# Editing a minibinder against a bacterial antitoxin

Our target was a bacterial antitoxin: METPVSAAHPRITIDPNICHGQPTVRGLRYPVQNVREYLASGMTEAEILADYPDLEAEDLRACQAYGAD

The starting minibinder was: SIFEKYGVFVVRDKNGNVVLVDKNGNELTDAQILKLQDKFIRAVEKGKIDKKDVFDELFKLFKETSNPRLRLAFKNIFAYFLGPEEAARLLQ

All structures and binding effects here were computed from a model's assessment of the interface, not measured.

## Along the first and third helices

The first mutant changed binder leucine 34 to alanine and arginine 42 to isoleucine. In the first helix, Leu34 had rested against target Glu37 and Tyr38, while Arg42 hydrogen-bonded to the backbone of target Arg29. At first pass, the prediction was that the pair hurt binding badly, and it was dropped. The binder could no longer be placed reliably. Alanine's shorter reach and isoleucine's inability to make that hydrogen bond were both plausible causes.

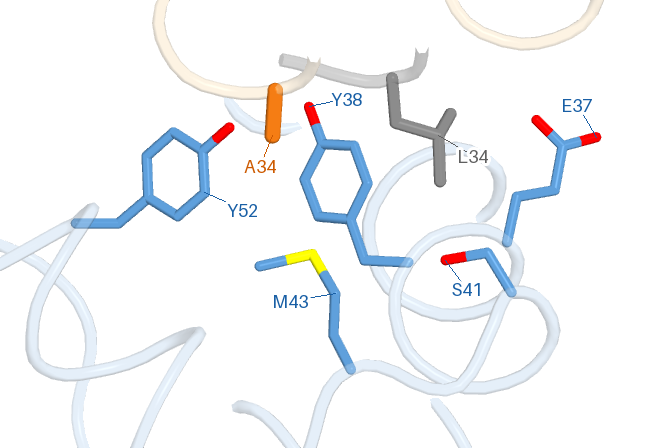
Leucine 34 to alanine, with the old side chain gray, the new one orange, and target residues including Glu37 and Tyr38 blue. In every panel, a dashed line is a polar contact in that particular model; the description keeps to bonds found in a majority of the models.

Next came aspartate 30 to histidine, at a first-helix position that had only grazed target Ser41. So edited, the binder was predicted to bind more readily, and it became the parent sequence. His30 settled against Ser41, suggesting that a largely neutral side chain suited this spot better than a carboxylate, which is costly to shield from water.

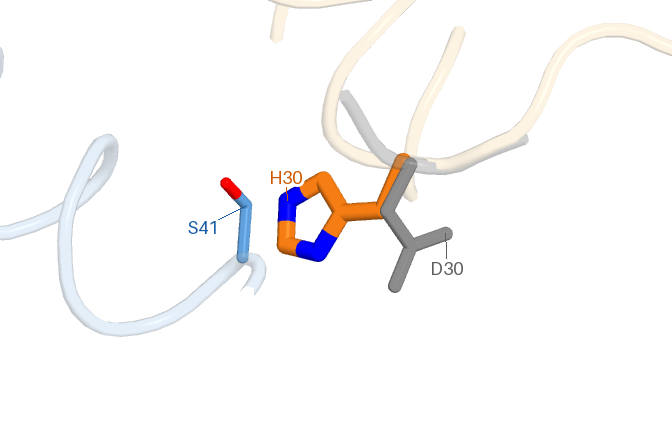
Aspartate 30 to histidine, beside target Ser41.

In the third helix, the next edit took tyrosine 80 to glutamate. The ring had lain against target Cys19, Arg29 and Pro31. According to the structural model, binding decreased sharply, so tyrosine stayed. No dependable bound arrangement emerged. Glutamate could in principle pair with the target's arginine, but it probably could not replace a broad aromatic surface.

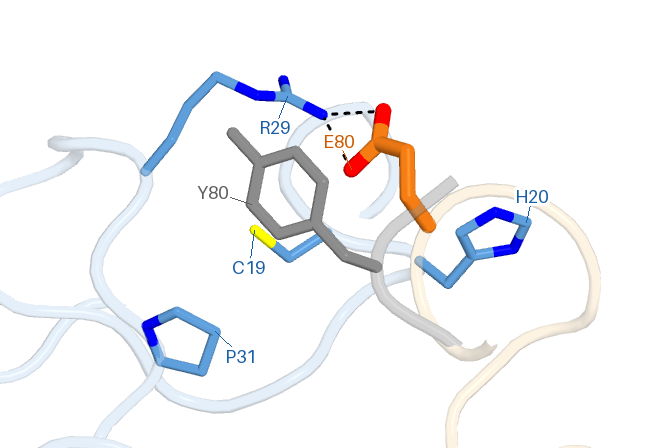
Tyrosine 80 to glutamate, with target Cys19, His20, Arg29 and Pro31.

## Outside the contact surface

The following mutant combined aspartate 50 to serine in a loop, glutamate 64 to serine in the second helix, and arginine 69 to aspartate in the third. None had touched the target consistently. With these in place, the binder outperformed the parent sequence in predicted binding, and all three were carried forward. The new residues made no lasting contact either, although binder Leu34 now reached target Met43. The benefit was presumably indirect, and no single edit could be credited.

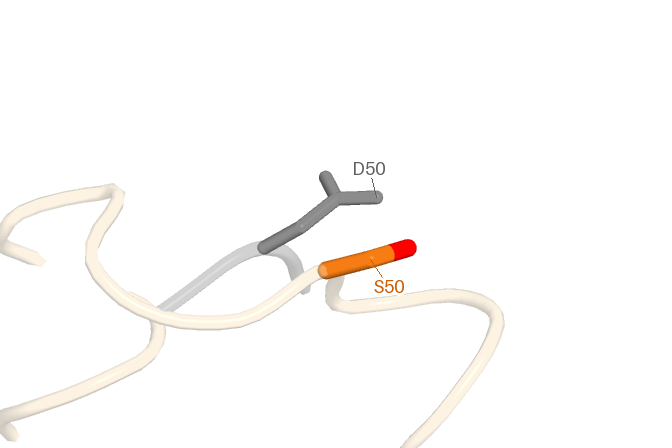
Aspartate 50 to serine, with no target residue near enough to draw.

## Around target Tyr38, Met43 and Asp51

Then came lysine 35 to glutamine, aspartate 38 to glutamate and leucine 82 to isoleucine. In the first helix, Lys35 had leaned on target Met43 and formed salt bridges with target Glu47 and Asp51. Asp38 had nestled against target Tyr38 and Tyr52, hydrogen-bonding to both, while third-helix Leu82 skimmed target His20.

This mutant was modelled as a far weaker binder than the parent sequence and was discarded. Gln35 kept Met43 but traded the salt bridges for a hydrogen bond to Asp51. Glu38 lost the bond to Tyr52 and the packing on Tyr38, and Ile82 still skimmed His20. Binder Leu34 also left Met43, and binder Ala79 lost its backbone hydrogen bond to target Gln22. The missing positive charge and the longer acid may both have disturbed the fit.

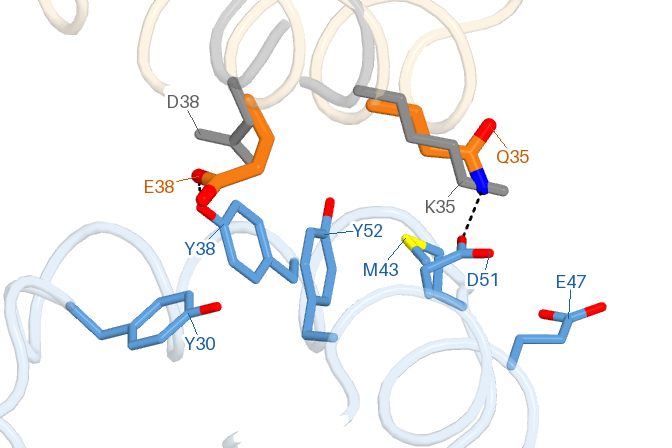
Aspartate 38 to glutamate and lysine 35 to glutamine, with target Tyr38, Met43, Glu47, Asp51 and Tyr52.

Another mutant paired aspartate 38 to leucine with glutamate 45 to histidine. Asp38 had engaged the target's tyrosines, while Glu45, farther along the helix, only brushed target Arg29. On a quick reading of the prediction, the edits seemed to hurt binding severely, and neither was kept. The model found no convincing complex, perhaps because leucine offered the tyrosine hydroxyls no partner.

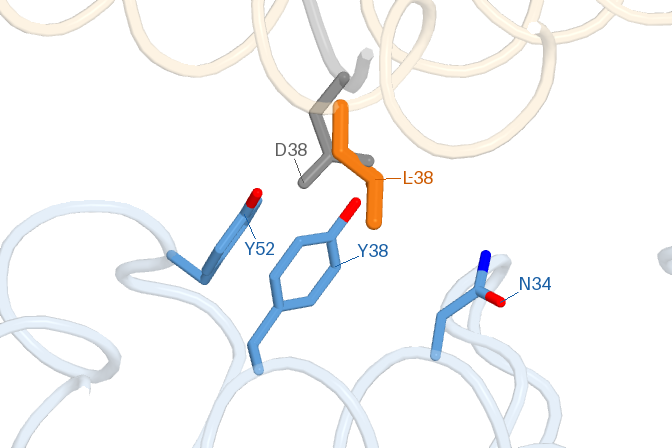
Aspartate 38 to leucine, near target Asn34, Tyr38 and Tyr52.

The next edits were alanine 31 to arginine, aspartate 38 to asparagine and arginine 42 to alanine. These first-helix residues had touched the target's Met43, its tyrosine pair and its Arg29 backbone, respectively. The binder was now expected to bind far less readily, so the parent sequence stood. Its placement became uncertain. Crowding at position 31, altered hydrogen bonding at 38 or the missing donor at 42 could each have contributed.

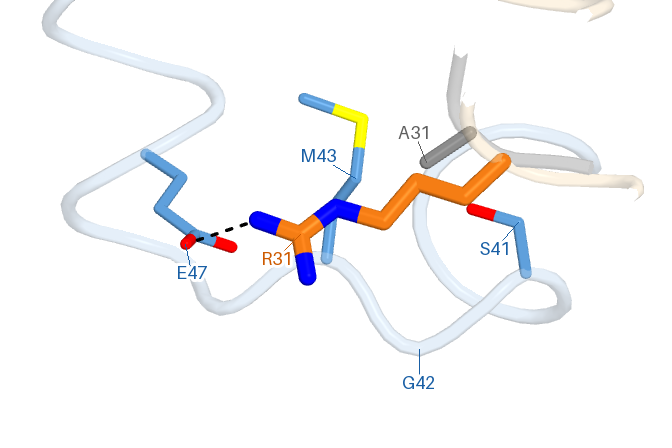
Alanine 31 to arginine, with target Ser41, Gly42, Met43 and Glu47.

Histidine 30 to glutamine followed, together with lysine 35 to valine and leucine 82 to methionine. On the target, His30 had met Ser41, Lys35 had met Met43, Glu47 and Asp51, and Leu82 had grazed His20. The structural model indicated a large decrease in binding, and the edits were set aside. Gln30 and Met82 made much the same contacts as before. Val35 kept Met43 without the salt bridges, and binder Leu34 slipped off Met43. The lysine's lost charge was again a reasonable suspect.

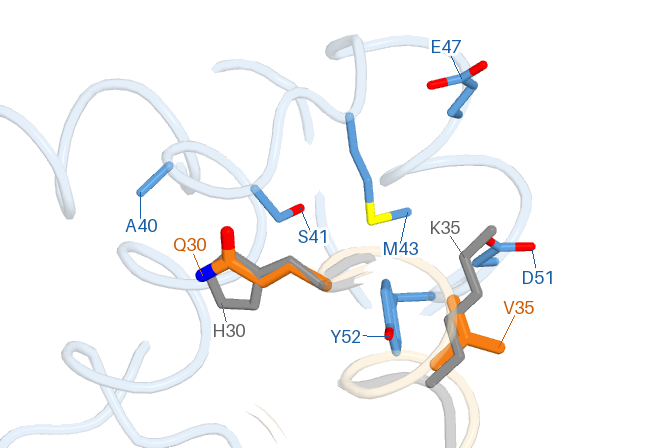
Lysine 35 to valine and histidine 30 to glutamine, with target Ser41, Met43, Glu47 and Asp51.

## The second helix, off the interface

A single edit then took leucine 58 to methionine, at a position with no regular target contact. With methionine in place, the binder roughly matched the parent sequence in predicted binding, and leucine was retained. Met58 did not engage the target either, so swapping similar hydrophobic side chains probably changed little.

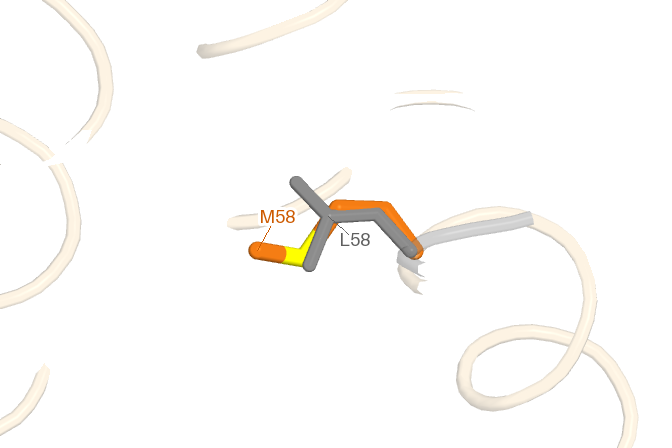
Leucine 58 to methionine, with no target residue close enough to show.

## From target Ser41 across to His20

The next mutant carried alanine 31 to tryptophan, leucine 72 to tyrosine and leucine 82 to serine. Ala31 had sat against target Met43, third-helix Leu72 against target Glu37, and Leu82 loosely beside target His20. It was predicted to be a much weaker binder than the parent sequence and went no further. There was no trustworthy pose to inspect, but the large rings may have overfilled spaces suited to smaller residues.

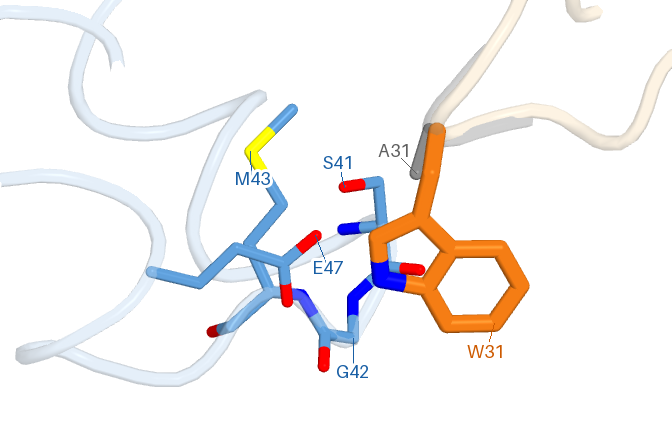
Alanine 31 to tryptophan, laid onto the earlier design's pose, near target Ser41, Gly42, Met43 and Glu47.

Histidine 30 to aspartate was then combined with alanine 79 to serine and leucine 82 to phenylalanine. His30 had touched target Ser41, third-helix Ala79 had made a backbone hydrogen bond to target Gln22, and Leu82 had brushed target His20. In brief, the edits seemed to hurt computed binding, and they were dropped. All three contacts persisted, so they did not explain the loss. Since even Asp30 now rested on Ser41, its charge may have mattered more than its packing.

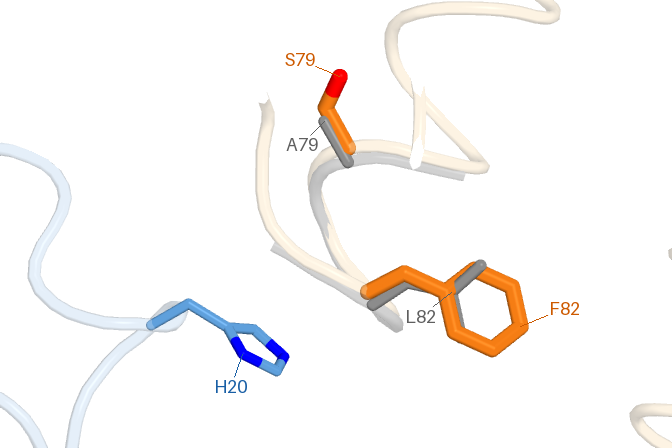
Alanine 79 to serine and leucine 82 to phenylalanine, with target His20.

Then came histidine 30 to tyrosine, arginine 42 to lysine and leucine 82 to lysine. Their target partners had been Ser41, the Arg29 backbone and, marginally, His20. With these edits, the binder was predicted to bind much less readily, and the parent sequence remained. Positions 30 and 82 kept their contacts, but Lys42 had no stable partner. Positive charge alone was apparently not enough to replace arginine's reach and hydrogen-bonding geometry, although the other edits may have shared the blame.

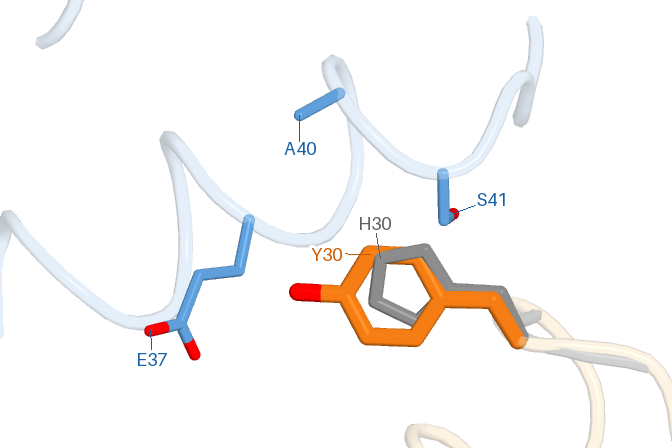
Histidine 30 to tyrosine, near target Glu37, Ala40 and Ser41.

Another mutant joined histidine 30 to valine with alanine 79 to glutamate. His30 had lain against target Ser41, and Ala79 had bonded through its backbone to target Gln22. According to the structural model, the pair increased binding, and this became the parent sequence.

Val30 stayed on Ser41, while Glu79 exchanged the Gln22 bond for one to target Gln33. Binder Lys35 gained packing against target Asp51, and binder Leu34 lost target Met43, so that contact was apparently dispensable. Glutamate's reach toward the glutamine amide and valine's compact, uncharged surface were both plausible benefits, but neither edit was tested alone.

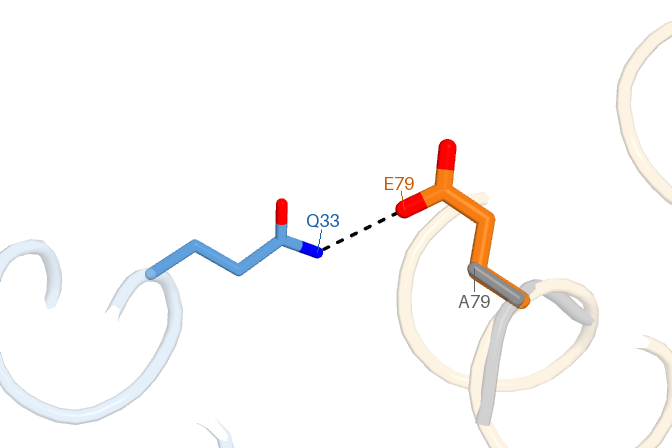
Alanine 79 to glutamate, beside target Gln33.

## Around target Gln33, Glu37 and Tyr38

Aspartate 38 to serine came next, with glycine 83 to leucine. Asp38 had bridged target Tyr38 and Tyr52, and Gly83, in a loop, had just reached target His20. With both in place, the binder fell far short of the parent sequence in predicted binding, and neither was adopted. The model could not settle on a complex. Serine may have been too short to span the tyrosines, or leucine may have strained a turn that needed glycine.

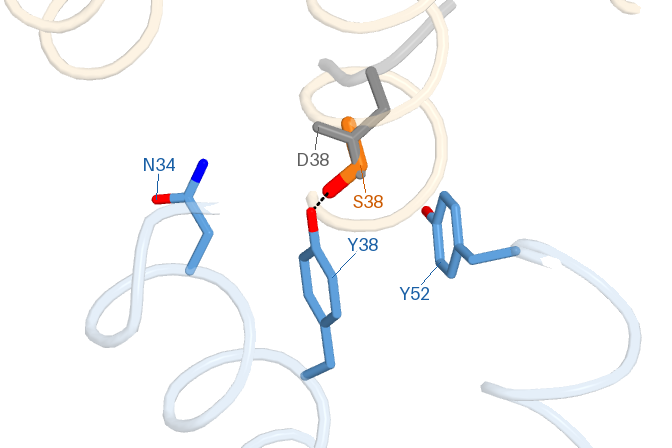
Aspartate 38 to serine, with target Asn34, Tyr38 and Tyr52.

The following mutant took valine 30 to aspartate, aspartate 69 to arginine and glutamate 79 to alanine. Val30 had contacted target Ser41, Asp69 had no steady partner, and Glu79 had bonded to target Gln33. It was computed to be a far weaker binder than the parent sequence and was rejected. Asp30 still touched Ser41, Arg69 remained unengaged, and Ala79 returned to target Gln22, while binder Lys35 lost its packing on target Asp51. The result fitted a preference for an uncharged position 30 and a bond to Gln33, without isolating either.

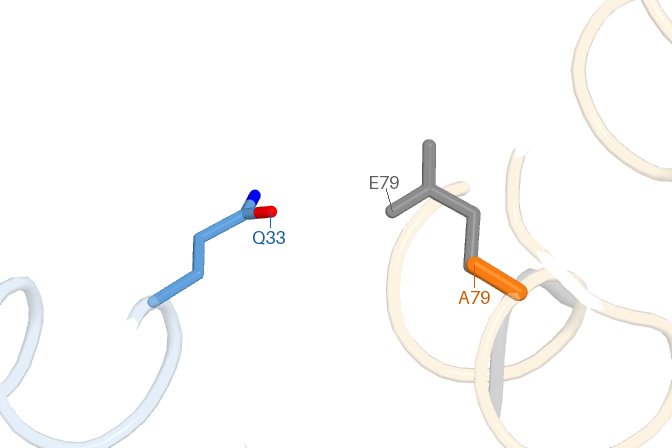
Glutamate 79 to alanine, beside target Gln33.

A further mutant changed glutamate 45 to arginine, leucine 72 to tyrosine and tyrosine 80 to valine. Glu45 had formed a salt bridge with target Arg29, and Leu72 had rested on target Glu37. Tyr80 had covered target Cys19, Arg29 and Pro31, also hydrogen-bonding to Arg29. The short verdict was that the edits seemed to hurt predicted binding greatly, and none was kept. No reliable pose remained. Repulsion between arginines, crowding at position 72 and the missing ring at 80 were all possible reasons.

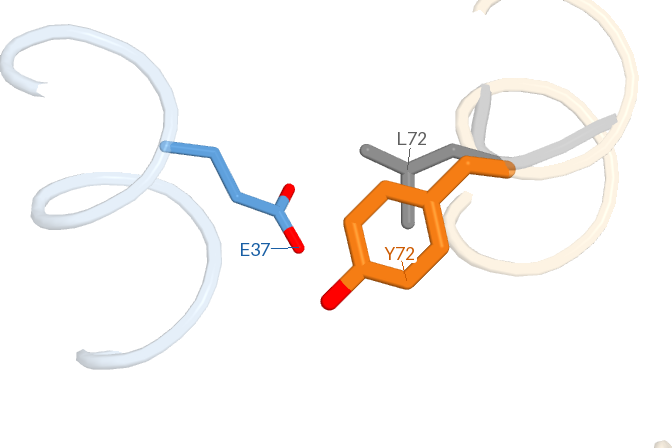
Leucine 72 to tyrosine, laid onto the earlier design's pose, beside target Glu37.

## The whole interface

The best design came from the mutant that introduced Val30 and Glu79, and it also carried Ser50, Ser64 and Asp69. Its predicted binding was far better than the start's, and its interface was modelled with confidence.

Its sequence was: SIFEKYGVFVVRDKNGNVVLVDKNGNELTVAQILKLQDKFIRAVEKGKISKKDVFDELFKLFKSTSNPDLRLAFKNIFEYFLGPEEAARLLQ

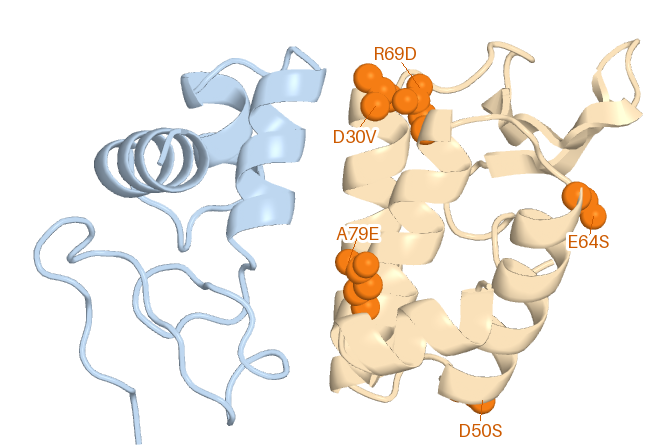
The final complex, with the target pale blue, the binder pale orange, and side chains that differ from the start as orange spheres.

So what did this target want? On the binder's first helix, the predictions favored an uncharged residue such as valine at position 30 against target Ser41, a small Ala31 against target Met43, and hydrophobic Leu34 across target Glu37 and Tyr38. They also favored positive Lys35 beside target Asp51, the short carboxylate of Asp38 at target Tyr38 and Tyr52, and Arg42 and Glu45 for the backbone and charge of target Arg29.

On the third helix, they favored aliphatic Leu72 on target Glu37, a hydrogen-bonding Glu79 at target Gln33, and aromatic Tyr80 over target Cys19, Arg29 and Pro31. Binder Asn76, Phe81 and Pro84 also made contacts but were never edited.

The predictions argued against aspartate at binder position 30, bulky residues at 31 or 72, and replacing Lys35, Asp38, Arg42 or Tyr80, even with a close chemical relative where one was tried. Among these warnings, only those for positions 30 and 80 had support from single edits; the rest were inferred from combinations.